Q: What is the target, and where does the binder sit?

A: It is an EVE domain-containing protein from Anaplasma, possibly one domain of a longer chain. A helical minibinder of 70 residues lies against a site made of strands, a stretch of helix and acidic loops. The structures and binding effects are all computed, not measured, and may be mistaken.

Q: The target sequence is: MQERRFWLLKSEPADFAWGDMLAVCVTTWDGVKNYQAQGNLKAASVGDFAFFYHAGAEKAIKGIVKVCREFYIPENDRFGCIDVEFHSALKRSISLQEIKSVESLSSMAILKQPRLSVSEVTPAEWDTIIEMSNQ

The starting binder is: DREFERRYASPEGAERLYDLLMRRLAAEGMDAAAAVFRRLFEAALDDPRARRRFVRHALAFARRFGLDFQ

Predicted complex (target, then binder):
């Protein structure tokens, strides 16, 4: 039995929103050019979960996607991507401000590296955010 | 997979993929998905990067749902 890893994926809602993810059910997660973010994509395995995060003005986690295709480099491209599928909506959105208010989340990459568009979330951080969304 | 991506990477290929995809989405009653792909394709008309992005998203969808665009 393989342990699941957890991630956070940032999307600009004007470009690709959570509603779009629901509508298409599956999409490629492309356009990621930062080397650290590329390394995170390479580390993601099929079955891993990721938070879908609205960047820009909203700054909130909206829901959960699941990795359904591991890292690949598309034809005529220098950078790789993964495919993700819709998994579930959070019962309520969790804002960046709420995350900042929780001491046990203070080391999250979304706080420490605000320009990193693909980051890992520890199991403890994941569980905390899920519990917050249920309240 | 790479062969299909290469087949649709040209402007003519992307238009063919779009037409096939939109017909299939209409047949399946997937209007919300059709709206998303229409927006992605419209962005692709004058931008090769947006065109490659459109093709990638469309093929991920097609693979997941077993659609054949030959």
């Amino acid at each position: 039995m393989q342990e699941r890893r957890f991630w956070l994926l940032k999307s600009e809602p004007a470009d690709f929103a959570w509603g779009d993810m629901l509508a298409v059910c599956v999409t490629t997660w492309d356009g990621v050019k930062n080397y650290q973010a590329q390394g995170n994509l390479k580390a993601a395995s099929v079955g891993d979960f990721a938070f879908f995060y609205h960047a820009g003005a909203e700054k909130a986690i909206k829901g959960i996607v699941k990795v359904c295709r591991e890292f690949y480099i598309p034809e005529n491209d220098r950078f790789g991507c993964i495919d993700v599928e819709f998994h579930s909506a959070l019962k309520r959105s969790i804002s960046l401000q709420e995350i900042k208010s929780v001491e046990s989340l203070s080391s999250m990459a979304i706080l420490k590296q605000p320009r990193l568009s693909v980051s890992e979330v520890t199991p403890a951080e994941w569980d905390t955010i899920i519990e917050m969304s249920n309240q | 997979d790479r062969e299909f991506e290469r087949r649709y990477a040209s402007p003519e290929g992307a238009e063919r993929l779009y037409d096939l995809l939109m017909r299939r989405l209409a047949a399946e009653g997937m209007d919300a998905a059709a709206a998303v792909f229409r927006r992605l394709f419209e962005a692709a008309l004058d931008d090769p990067r947006a065109r490659r992005r459109f093709v990638r998203h469309a093929l991920a969808f097609a693979r997941r749902f077993g659609l054949d665009f030959q």

Each mutant is built on and compared with the incumbent, the best design so far. What does R64Y do?

A: Binder Arg64, in the fourth helix, rests on target Val26 and forms a salt bridge with Glu85. The mutant is expected to be a stronger binder and becomes the incumbent. Tyr64 lies against both residues, and its broad ring probably covers the valine well enough to outweigh the lost charge pair.

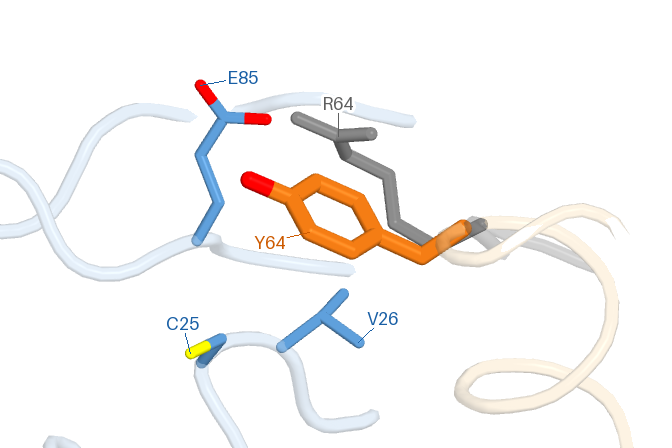
R64Y beside target Cys25, Val26 and Glu85, with the old side chain gray, the new one orange and target residues blue. The close-ups each come from a single predicted structure, whose polar contacts are dashed; the text follows the consensus of the predictions, so the two can differ.

Q: What about E5S/R39L?

A: Binder Glu5, in the first helix, sits near the like-charged target Glu75. Arg39, in the third, pairs with target Asp20 and hydrogen-bonds to the Asp15 backbone. The modelled interface deteriorates sharply. Neither new residue holds a steady contact. Leucine cannot supply arginine's charge or hydrogen bonds, a plausible cause, though the serine may contribute.

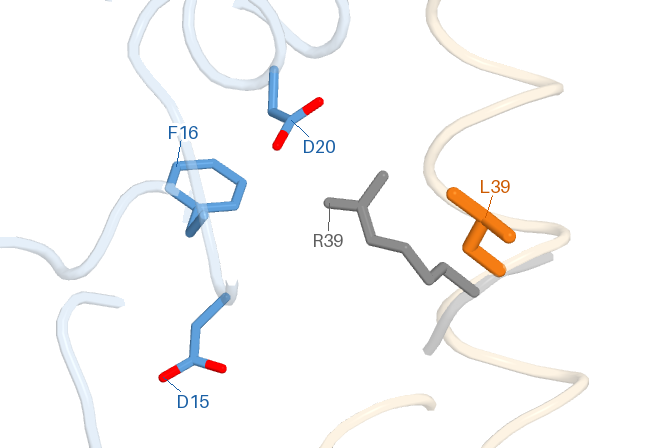
R39L with target Asp15, Phe16 and Asp20.

Q: How does R56E fare?

A: Binder Arg56, in the fourth helix, touches target Thr28 and Pro74 and forms salt bridges with Asp30 and Asp77. Reversing its charge is predicted to destabilize the complex severely, and no reliable pose emerges. A glutamate would probably be repelled by those aspartates.

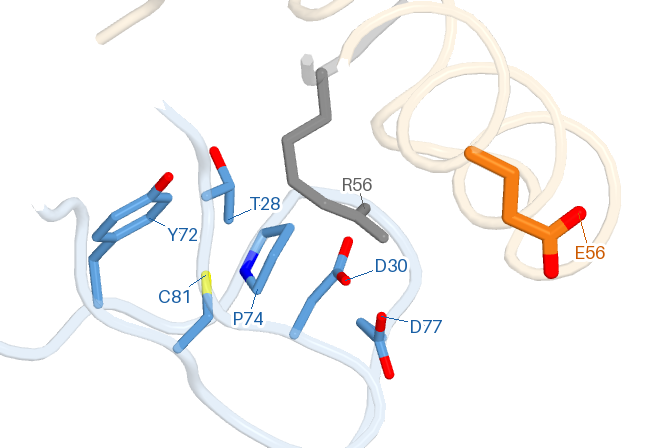
R56E overlaid on the earlier pose, with target Thr28, Asp30, Tyr72, Pro74 and Asp77.

Q: And A33V?

A: Ala33, in the binder's third helix, touches target Val24. This mutant is expected to be a much weaker binder. Val33 still meets Val24, but binder Ala32 loses target Ala23, and binder His57 loses its hydrogen bond to Asp30. The branched side chain may be too bulky here, nudging the binder out of place.

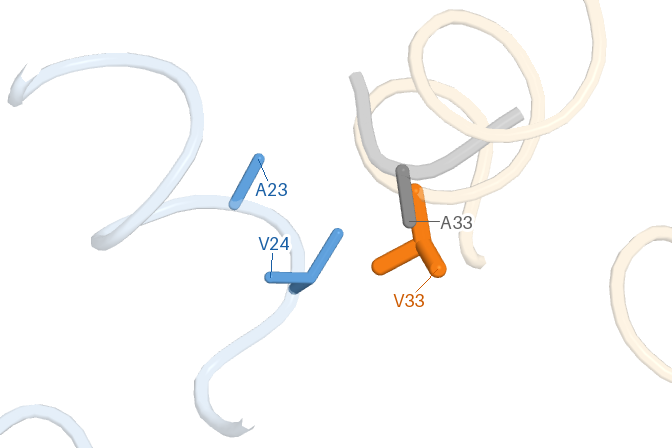
A33V next to target Ala23 and Val24.

Q: What happens with A60L?

A: Ala60, in the binder's fourth helix, only grazes target Val26, Thr28 and Asp83. The modelled interface improves, and Leu60 is carried forward. It nestles against Val26, Thr27 and Asp83, apparently filling space that alanine leaves empty. Elsewhere, binder Arg49 gains a salt bridge to target Asp77, while binder Asp1, Ala32 and Ala33 lose contacts.

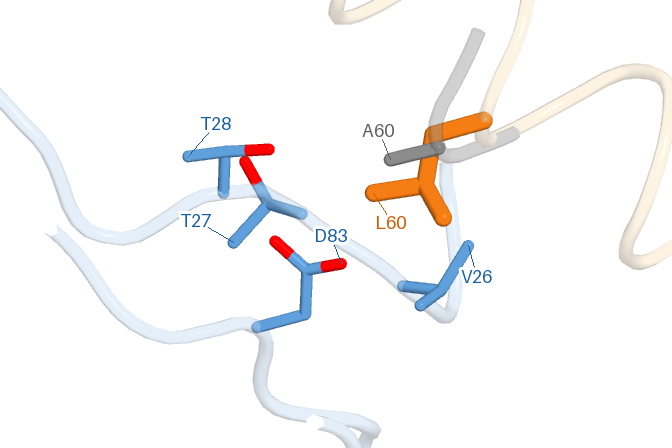
A60L with target Val26, Thr27, Thr28 and Asp83.

Q: What follows from R49H/Y64I?

A: Binder Arg49 has that salt bridge to target Asp77, and Tyr64 now covers target Cys25 and Val26. Together the mutations are predicted to destabilize the complex greatly, leaving its arrangement uncertain. Histidine is shorter than arginine and mostly uncharged, and isoleucine lacks a flat ring, so either change could be responsible.

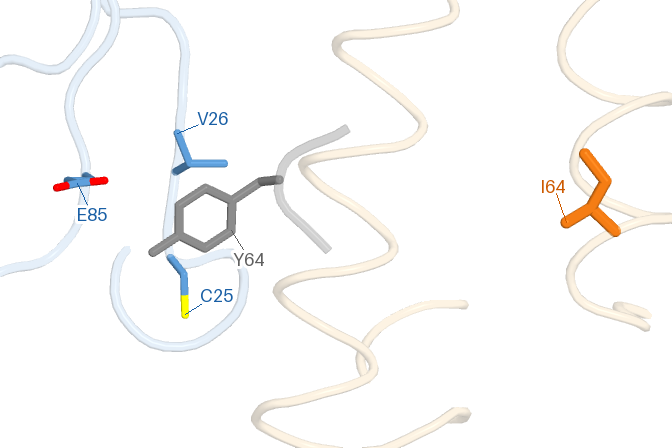
Y64I overlaid on the earlier pose, with target Cys25, Val26 and Glu85.

Q: What is the prediction for E5F?

A: Binder Glu5 has no lasting contact with the target in this incumbent. The mutant is expected to be a far weaker binder, with no dependable pose. The contacts do not explain why.

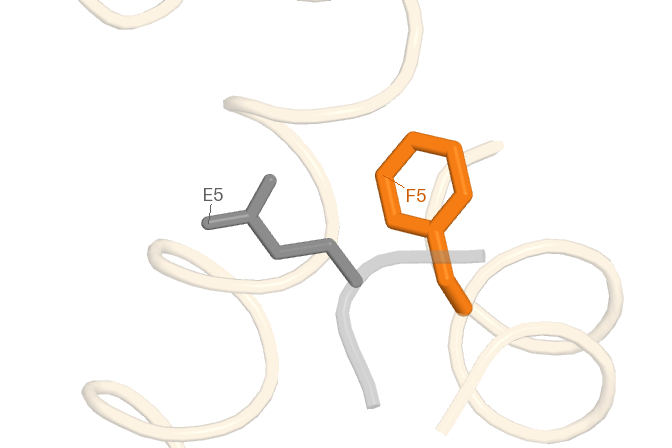
E5F overlaid on the earlier pose, with no target residue close enough to draw.

Q: How about R56Q/F61Y?

A: Binder Arg56 pairs with target Asp30 and leans on Pro74, while Phe61, along the same helix, meets target Val24. The modelled interface deteriorates badly. Gln56 hydrogen-bonds to target Tyr72 instead, and Tyr61 stays against Val24. The salt bridges from binder Arg2 to Glu75 and Arg49 to Asp77 also vanish. Losing positive charge near acidic loops is a likely cause, but the added hydroxyl may matter too.

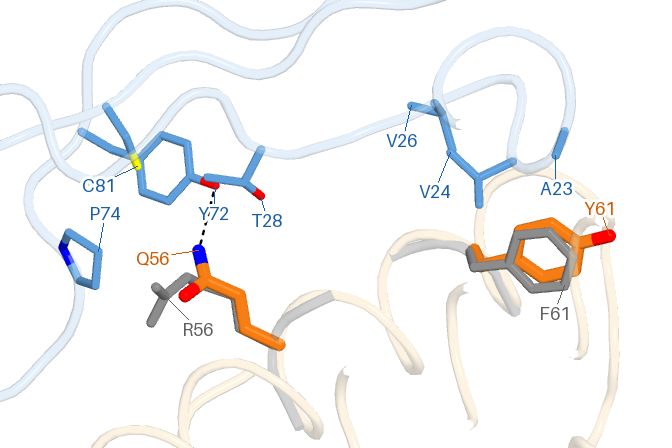
R56Q/F61Y with target residues including Val24, Thr28, Tyr72 and Pro74.

Q: What does D46E do?

A: Asp46 lies in the binder loop before the fourth helix, without a steady target contact. Lengthening it is predicted to destabilize the complex strongly, and no trustworthy pose is found. The contacts offer no reason. Aspartate often caps the start of a helix, so the binder's own shape might be affected.

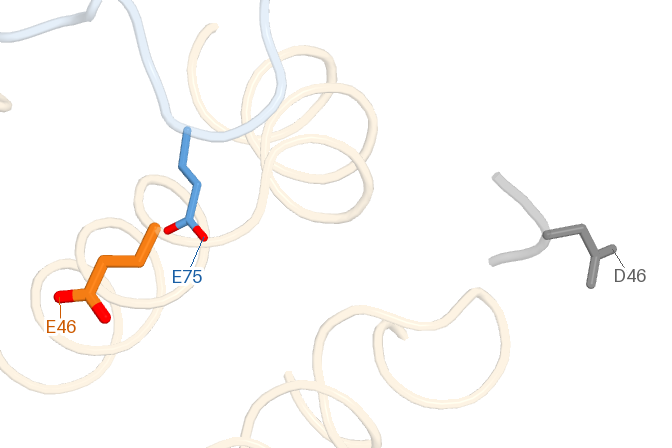
D46E overlaid on the earlier pose, with target Glu75.

Q: And A9G/H57Q?

A: Ala9, in the binder's first helix, makes no steady contact. His57, in the fourth, hydrogen-bonds to target Thr27 and Asp30 and touches Thr28. This mutant is expected to be a stronger binder and takes over as incumbent.

Gly9 stays clear of the target. Gln57 lies against Thr27 and hydrogen-bonds to it and to the Val26 backbone. Binder Arg53 also gains a hydrogen bond to Thr27, Arg39 bonds to the Asp15 backbone, and Asp1 regains a salt bridge with target Arg69. A flexible amide may suit this strand better than histidine's ring, although neither mutation is tested alone.

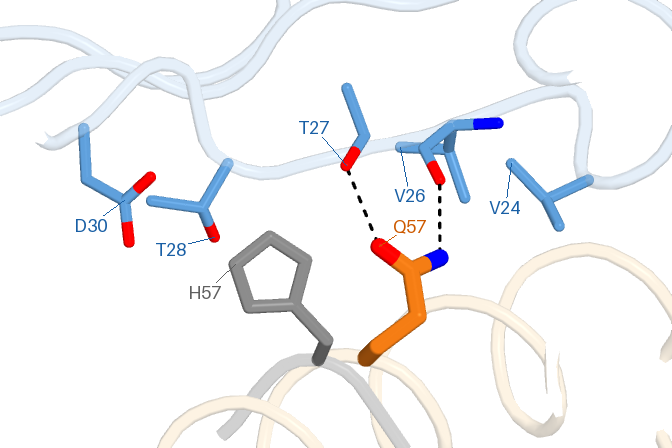
H57Q with target Val24, Val26, Thr27, Thr28 and Asp30.

Q: What comes of E28R/L59R?

A: Neither Glu28, in the binder's second helix, nor Leu59, in its fourth, holds on to the target. The modelled interface is about as good as before, so the incumbent stays. The arginines find no steady partners, which probably explains the indifference.

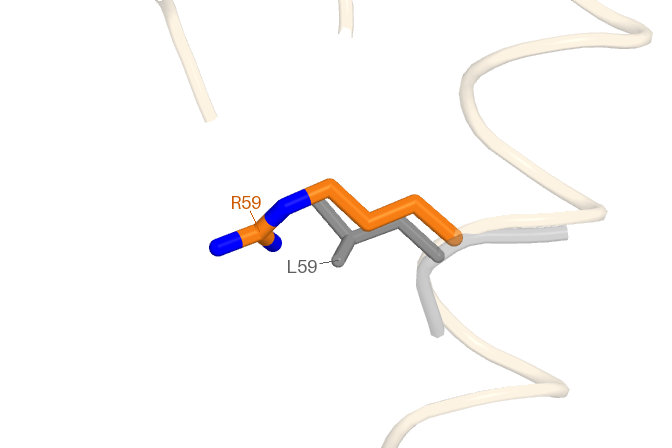
L59R, with no target residue near enough to draw.

Q: What about R39Y/R56M?

A: Binder Arg39 engages target Asp20 and the Asp15 backbone, and Arg56 now rests against target Thr28 and Pro74. A much weaker binder is expected. Tyr39 keeps the backbone hydrogen bond and both touches and hydrogen-bonds to Asp20, but cannot form a salt bridge. Met56 makes no lasting contact. Both mutations remove positive charge facing an acidic surface, and their effects cannot be separated.

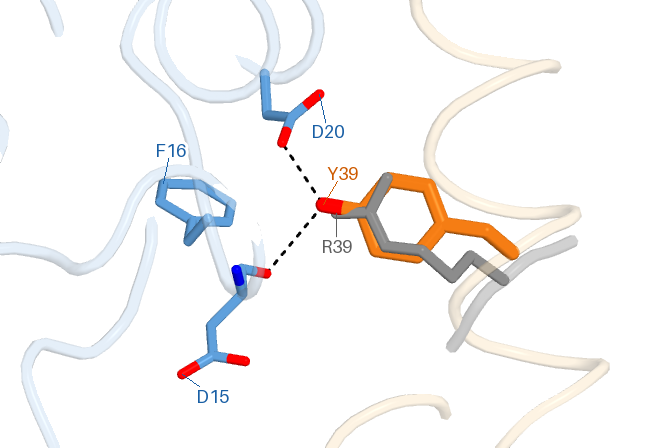
R39Y with target Asp15, Phe16 and Asp20.

Q: What does E28R do alone?

A: Binder Glu28 has no steady partner on the target. The mutation is predicted to leave the stability of the complex essentially unchanged and is not kept. Arg28 finds no partner either, suggesting that added positive charge does little away from the site.

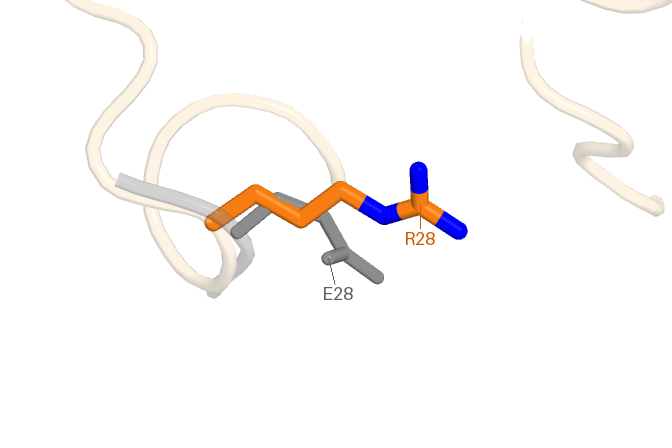
E28R, with no target residue within drawing range.

Q: How does L59R/A62G compare?

A: Leu59 and Ala62, both in the binder's fourth helix, lack steady target contacts. The mutant is expected to bind about as well as the incumbent, which remains. Gly62 touches nothing on the target, Arg59 comes near the like-charged target Arg69, and binder Leu60 loses Val26 and Thr28. These shifts appear to be tolerated.

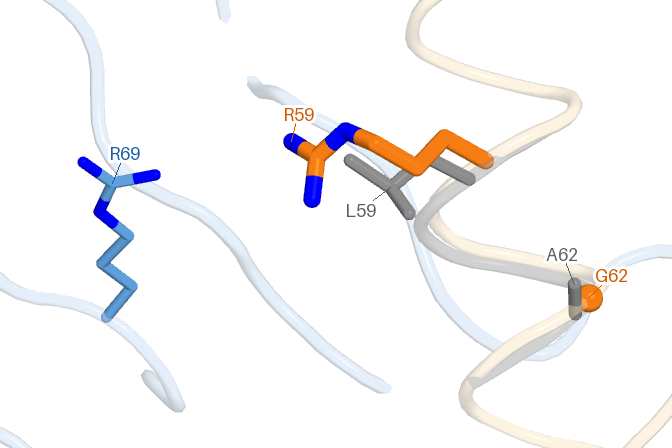
L59R/A62G with target Arg69.

Q: What is the effect of F61H?

A: Binder Phe61 sits against target Val24. The modelled interface deteriorates. His61 still touches Val24 and adds a hydrogen bond to its backbone, but binder Arg49 loses Asp77, and Arg53 loses its hydrogen bonds to Thr27 and the Thr28 backbone. A smaller, polar ring probably suits the valine less well, and the new bond does not seem to compensate.

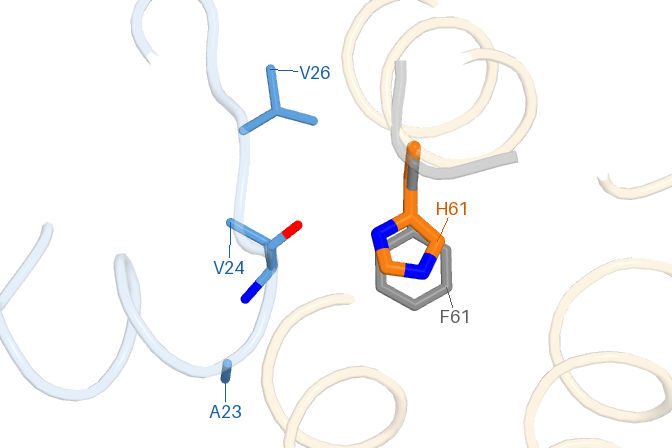
F61H with target Ala23, Val24 and Val26.

Q: And A62G/Y64H?

A: Binder Ala62 has no steady contact, and Tyr64 covers target Cys25 and Val26. The pair is predicted neither to stabilize nor to destabilize the complex appreciably, so the incumbent stands. Gly62 remains out of contact and binder Leu60 loses Thr28, but His64 covers the same residues as tyrosine. A flat ring may be what counts here.

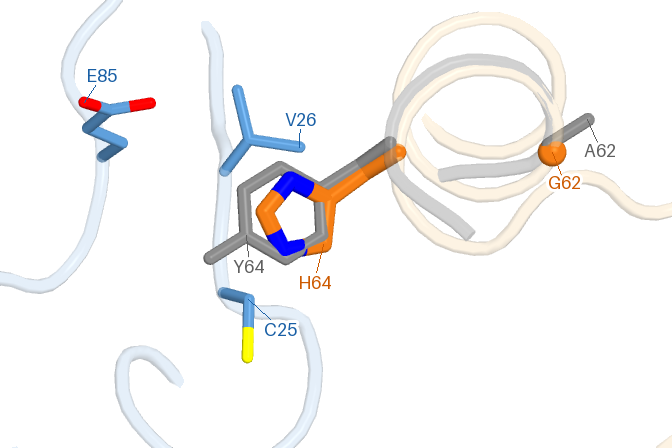
A62G/Y64H with target Cys25, Val26 and Glu85.

Q: Which design comes out best overall?

A: The one carrying A9G/H57Q/A60L/R64Y. It is expected to be a far stronger binder than the starting design, and its interface is modelled with confidence.

Its sequence is: DREFERRYGSPEGAERLYDLLMRRLAAEGMDAAAAVFRRLFEAALDDPRARRRFVRQALLFARYFGLDFQ

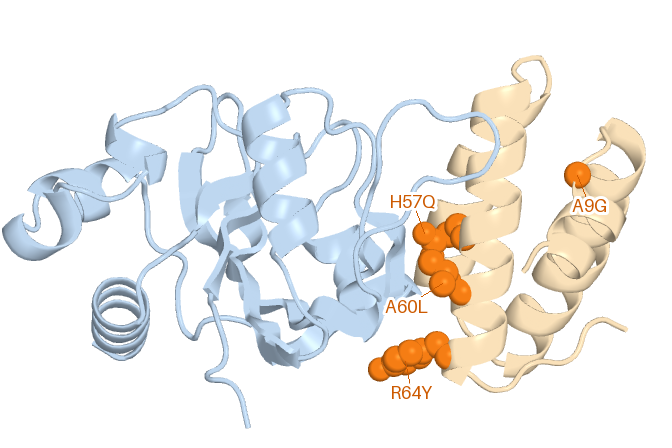
The final complex, with the target pale blue, the binder pale orange and the side chains that differ from the start as orange spheres.

Q: What does this target want from a binder?

A: The predictions favor nonpolar cover over the target stretch from Val24 to Thr28, supplied mainly by the binder's fourth helix. That means leucine at 60, phenylalanine rather than histidine at 61, and a ring such as tyrosine at 64, with Val36 and Phe65 alongside. Glutamine at 57, adopted together with Gly9, offers hydrogen bonds to the same strand.

Around this core, they favor keeping the binder's arginines: Arg39 at target Asp20, Arg49 at Asp77, Arg53 at Asp30 and Arg56 by Thr28 and Pro74. The evidence is most direct for position 56, the only one of these mutated alone.

They argue against negative charge at binder position 56, valine at 33 and, for reasons the contacts leave open, phenylalanine at 5 or glutamate at 46. The changes tried at 28, 59 and 62 bring no predicted gain.